Researcher: The target is a CdiI immunity protein domain-containing protein from Actinoplanes, possibly a single domain of it. The site spans helices and neighbouring loops, and the starting design is a 94-residue minibinder.

Target: MDGRPAVERVADALLAALPDFDYVYSNNIEAYDRFSPGLFFWEVVQATVRSYLGDQDEPDWRSTLDFMESAVRSGSQDERKAVGFHFLWNLPNRGDPGHDLVGELGPELTRILTRMQHGQPVD

Starting binder: GPRRDPRVIAVDAFPLSPGEYLFKVTVTIDDVIVIVLIRYVEGEKPEFLEVMALRDDPKLPREGNKPLKLDPDILEDVREEVEEAVEEAVERLE

Backbone model:
Amino acid sequence: MDGRPAVERVADALLAALPDFDYVYSNNIEAYDRFSPGLFFWEVVQATVRSYLGDQDEPDWRSTLDFMESAVRSGSQDERKAVGFHFLWNLPNRGDPGHDLVGELGPELTRILTRMQHGQPVD
Amino acid sequence: GPRRDPRVIAVDAFPLSPGEYLFKVTVTIDDVIVIVLIRYVEGEKPEFLEVMALRDDPKLPREGNKPLKLDPDILEDVREEVEEAVEEAVERLE
């Protein structure tokens, strides 16, 4: 039953694969009385960056990047757009702590981010 | 007393299809970051999809930023600033 928006499908899959993100979901629901996908993935990025920098053990940044690579590889175009806009576009900018995480992206995530940086839609 | 106004600090336009964009507008008010998602279609009024606010608290790096609800008067000010920023950005997309 997948009439849900793509961003919600990706979020649900992430939570199933990496339940250490459950606190992000719970905080989101508590604050808004409904799920806010944009804020959810904003915190997913922040937690991933903190893990990369050694400031947070779980969720593990490698596991998160592996999930996102698999999601864009096997997902629909709308799911790739969701990952691009909600995860990749929120990664730290050049000069900010954690930007080197961009160098750890798998090939499909890198391809998508590169297209977005050149103003091209995610295909 | 003086009031702190929302300030747009980023406007990101993400093309979805010809003439259709998703805008992500980042606004700051003191230590609060507000992210506004807008769907824009040429010839139509911008559509607010989400308004997300969180407190950027450097004292709690392991817990992450906490979501919060904005005061309605502040939310209206944010909406006005975002609409202006999107209109300007749309003019540049030509």

Modeller: All structures and outcomes here are computed, so they are plausible but unconfirmed by measurement. The starting binder has no reliable placement on the target. Each candidate is compared with the best design so far, the reference.

Researcher: What do A10→D in strand 1 and Y in place of the loop leucine, L70→Y, do?

Modeller: They are predicted to improve binding, and this candidate becomes the reference. The binder now docks, with Y70 against target Y32 and its backbone hydrogen-bonded to that of target A31. D10 makes no lasting contact, so the aromatic ring is the likelier contributor, though neither mutation is tested alone.

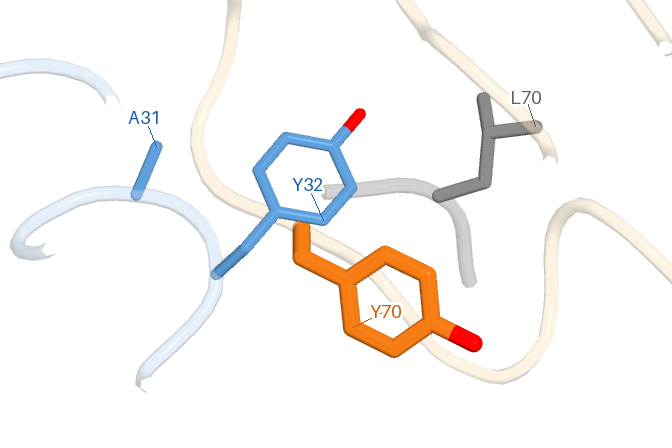
L70→Y near target A31 and Y32, with the old binder overlaid on the new pose, the old side chain gray, the new orange and target residues blue. Here and below, any dashes link polar atoms that lie close in one sampled model; some don't hold up in repeat predictions, and the text doesn't count them.

Researcher: And P15→K in strand 1?

Modeller: It is predicted to be neutral, so the reference stays. Proline rests against target G119, Q120 and P121, while lysine keeps only G119, suggesting that the extra packing matters little.

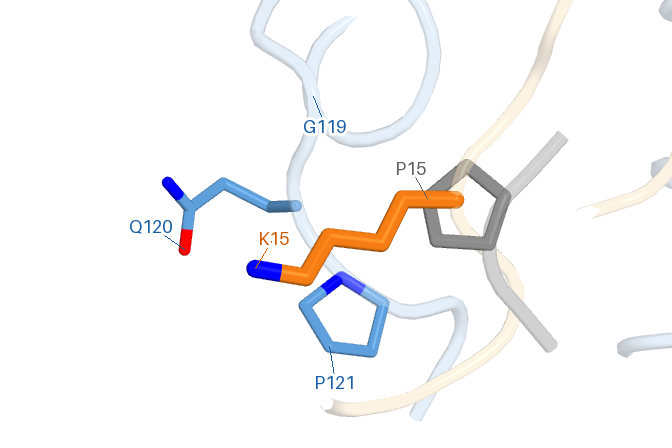
P15→K beside target G119, Q120 and P121.

Researcher: What about M52→V and L54→I in strand 4, with D73→G in helix 1?

Modeller: Predicted affinity decreases. In the reference, M52 lies against target G38 and L39, L54 meets target W42, and D73 has no stable partner on the target. The candidate cannot be placed reliably.

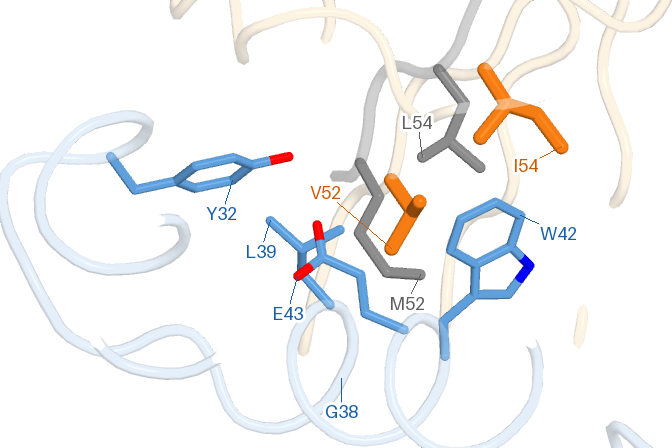
M52→V and L54→I near target G38, L39 and W42.

Researcher: And just M52→V and L54→I?

Modeller: The pair is also expected to reduce affinity, again leaving the docking uncertain, so the loss does not require the helix glycine. Valine may be too short to replace methionine against target G38 and L39, but this candidate does not separate the two mutations.

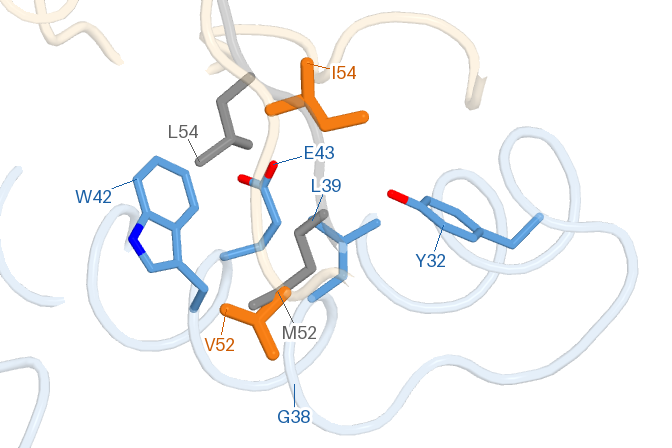
M52→V and L54→I overlaid on the earlier pose, near target G38, L39 and W42.

Researcher: Suppose P15→K and L54→I come with A53→N in strand 4?

Modeller: That combination is predicted to strengthen binding, and all three carry forward. N53 keeps alanine's backbone hydrogen bond to target Y32 and adds one through its amide. K15 touches target G119 and P121, and I54 retains target W42. Elsewhere, binder K66 forms a salt bridge with target E30, and binder P67 shifts from target E43 to N27 and A31.

No single mutation can take the credit, but tolerance of isoleucine here casts suspicion on M52→V in the earlier losses.

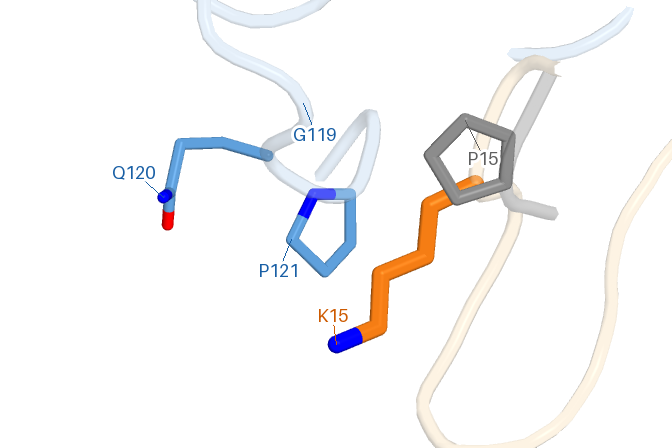
P15→K alongside target G119, Q120 and P121.

Researcher: How do F14→L in strand 1 and M52→T fare?

Modeller: Predicted affinity decreases sharply. L14 keeps phenylalanine's contacts with target W89 and M116 and adds F85, whereas T52 only grazes target Y32, S36 and L39. Binder L16 also loses its packing with target K81, and binder P67 with target A31. A short, polar threonine probably substitutes poorly for methionine, though its effect is not isolated.

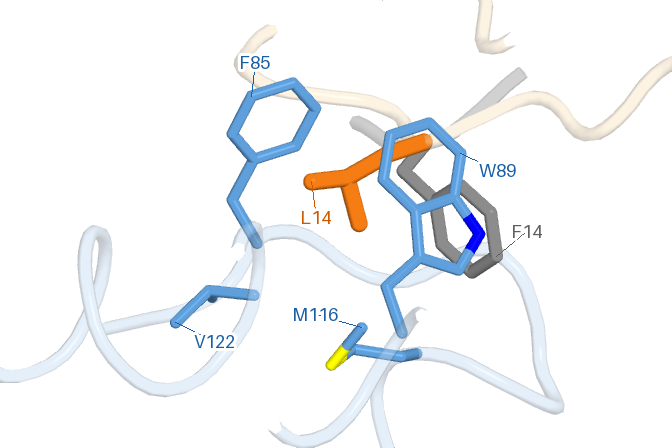
F14→L among target F85, W89, M116 and V122.

Researcher: What of K15→H, F23→M in strand 2 and P67→F in a loop?

Modeller: They are predicted to impair binding severely. H15 hydrogen-bonds to the backbone of target G119, position 23 trades a faint contact with target W89 for one with F85, and F67 adds target N28 and E43. However, the K66 salt bridge disappears, as does packing between binder E50 and target P37. The bulky ring may shift the binder unfavourably despite the added contacts.

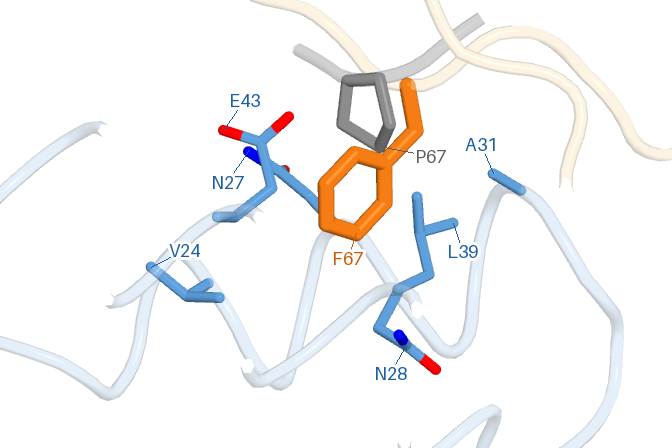
P67→F near target N27, N28, A31, L39 and E43.

Researcher: And A13→F alone, in strand 1?

Modeller: It is predicted to be strongly deleterious. Like alanine, the ring merely brushes target W89. Binder E50 and R62 gain packing with target S36 and R50 respectively, but the K66 salt bridge is lost. The extra bulk seems to disturb the fit without finding a useful surface.

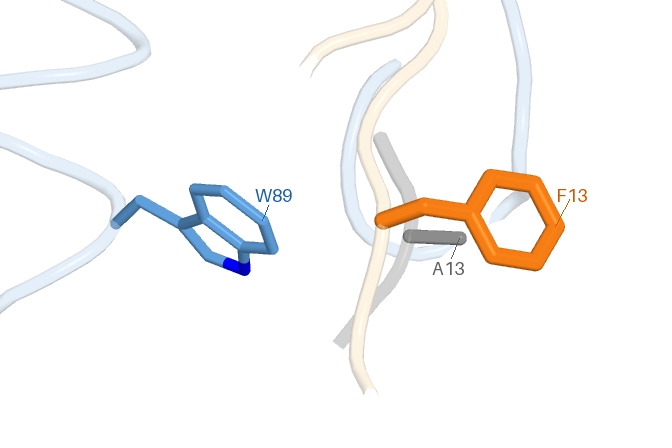
A13→F beside target W89.

Researcher: What happens with F23→L, I54→L and the loop mutation L68→K?

Modeller: These are expected to reduce affinity greatly, and no dependable docking remains. In the reference, F23 skims target W89, L68 skims target A31 and Y32, and I54 sits against target W42. Those contacts do not explain so large a loss.

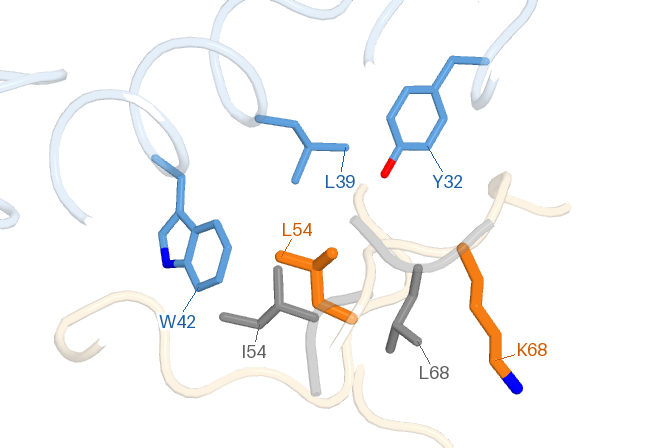
I54→L and L68→K near target Y32, L39 and W42.

Researcher: What does K24→E do in strand 2?

Modeller: It is predicted to weaken binding drastically. Lysine lies along target W89 and hydrogen-bonds to its backbone and to target N90. Glutamate is shorter, oppositely charged and unable to donate such bonds, which probably explains why the binder loses its defined position.

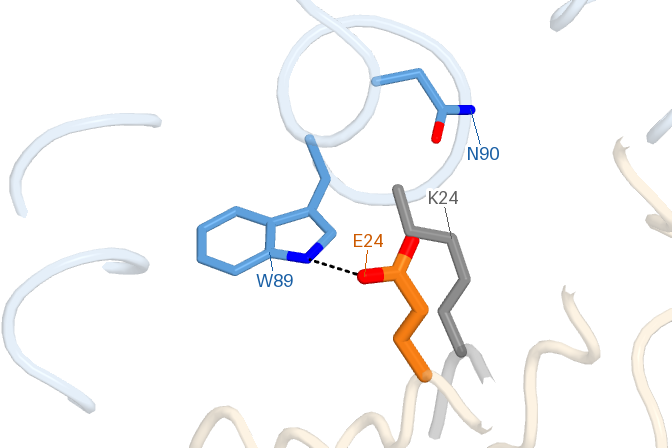
K24→E beside target W89 and N90.

Researcher: And L22→F in strand 2 with I54→M?

Modeller: Predicted affinity decreases steeply. Position 22 still meets target F85 and position 54 still meets target W42, but binder I35 loses its contact with that tryptophan. Altered side-chain shapes may spoil the fit, though the contacts explain little.

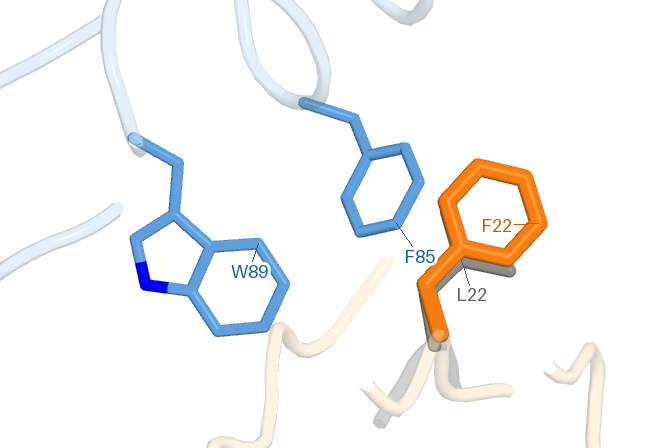
L22→F near target F85 and W89.

Researcher: How about L37→H in strand 3?

Modeller: This mutation is predicted to be beneficial and joins the reference. Histidine rests against target F85 as leucine does, while binder K66 gains packing with target E30. A compact polar ring may suit this spot, but no new local contact accounts for the gain.

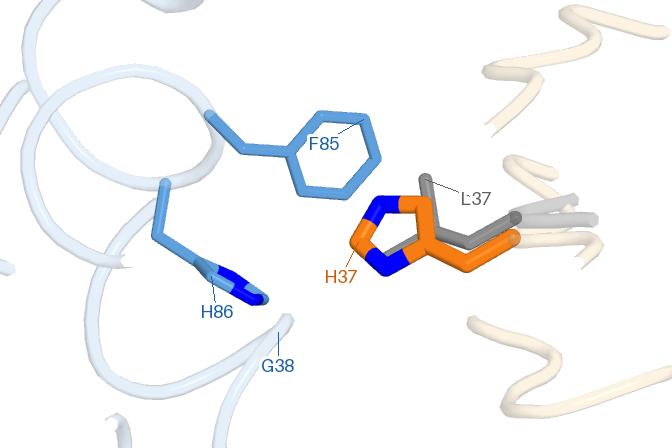
L37→H near target G38, F85 and H86.

Researcher: What about H37→Y with the loop mutation K66→Q?

Modeller: Together they are predicted to impair binding. Y37 keeps target F85, reaches G38 and hydrogen-bonds to N90. Uncharged Q66 gives up the salt bridge and packing with target E30, only grazing N27 and E43. That loss may outweigh tyrosine's new contacts, or tyrosine may itself fit poorly.

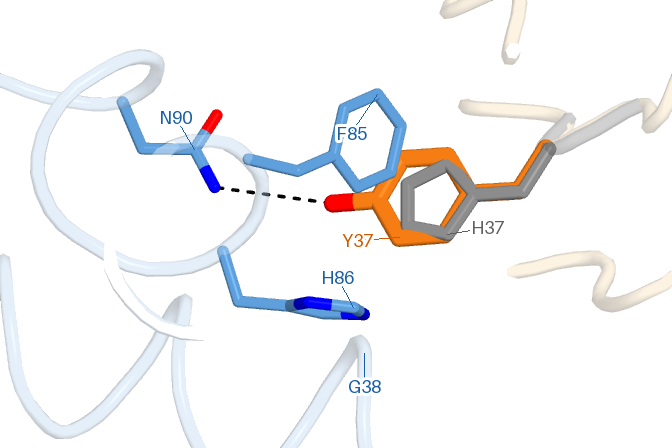
H37→Y near target G38, F85, H86 and N90.

Researcher: And L16→V in strand 1 with E50→V in strand 4?

Modeller: They are expected to reduce affinity substantially, leaving no trustworthy placement. L16 meets target K81 through packing and a backbone hydrogen bond, while E50 hydrogen-bonds to target S36 and the G38 backbone. Valine has neither leucine's reach nor glutamate's acceptor oxygens, so either mutation could be responsible.

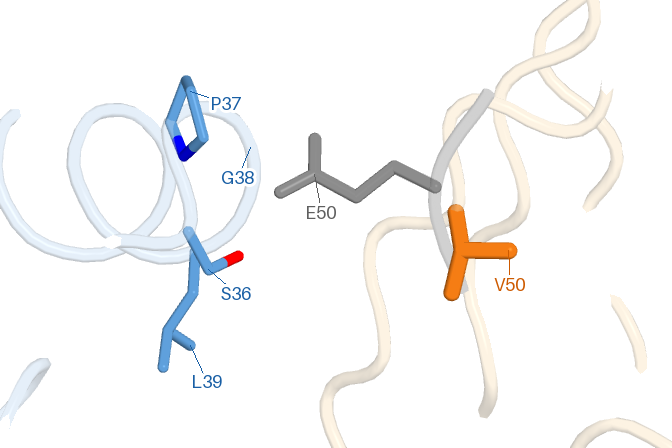
E50→V overlaid on the earlier pose, near target S36, P37, G38 and L39.

Researcher: What does D12→K do in strand 1?

Modeller: Predicted affinity increases, and the mutation is kept. Aspartate touches and hydrogen-bonds to target W89. Lysine preserves the packing while bonding to that residue's backbone and to target N93, plausibly thanks to its length and donor group. Binder A13 also gains a backbone hydrogen bond to target W89, and binder F14 reaches target K81.

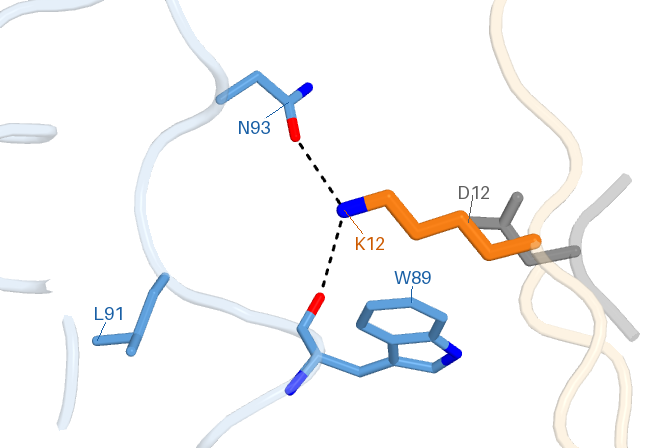
D12→K near target W89, L91 and N93.

Researcher: And F14→L with the loop mutation E63→Y?

Modeller: The pair is expected to enhance affinity and carries forward. E63 has no persistent contact, whereas Y63 nestles against target V49, R50, L53 and P97, hydrogen-bonding to D55 and, through its own backbone, to R50. L14 retains target F85, M116 and V122 but gives up K81, G84 and W89. Hydrogen bonds from binder K12, L16 and K24 to the target's W89 backbone, K81 and N90, respectively, also disappear.

Tyrosine's ring and hydroxyl plausibly outweigh these losses, although E63→Y is not tested alone.

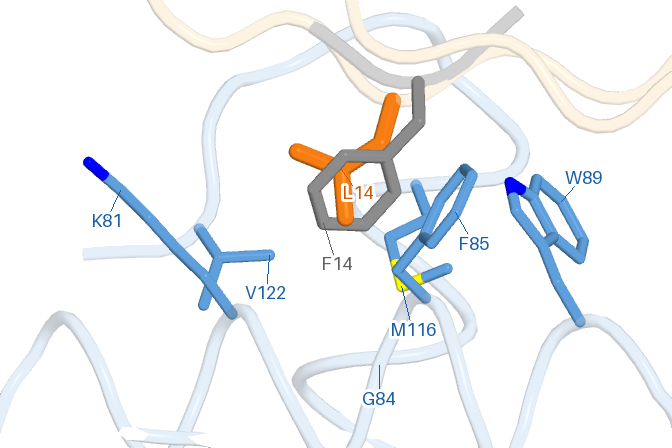
F14→L among target K81, G84, F85, W89, M116 and V122.

Researcher: Which design is best overall?

Modeller: That last candidate, whose predicted binding is far better than the start's, with a confidently modelled interface. It carries A10→D, D12→K, F14→L, P15→K, L37→H, A53→N, L54→I, E63→Y and L70→Y.

Final binder: GPRRDPRVIDVKALKLSPGEYLFKVTVTIDDVIVIVHIRYVEGEKPEFLEVMNIRDDPKLPRYGNKPLKYDPDILEDVREEVEEAVEEAVERLE

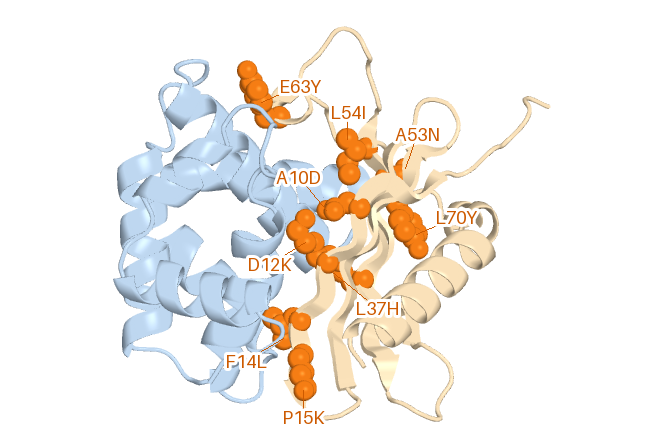
The final complex, with the target pale blue, the binder pale orange and side chains that differ from the start as orange spheres.

Researcher: So what does this target want from a binder?

Modeller: The predictions favour binder L14, L22 and H37 around target F85, with long hydrogen-bond donors, K12 and K24, beside target W89. They favour an acceptor at binder position 50 for target S36 and G38, a long nonpolar M52 against target G38 and L39, and aliphatic I35 and I54 against target W42. Binder N53 and Y70 offer an amide and a ring to target Y32, while Y63 covers the patch around target V49 and L53.

The clearest things to avoid are an acid at binder position 24 and a bulky ring at 13. Combined mutations also argue, less directly, against short branched residues at 52, valine at 16 or 50, and removing the charge at 66. Added contacts alone do not guarantee higher predicted affinity.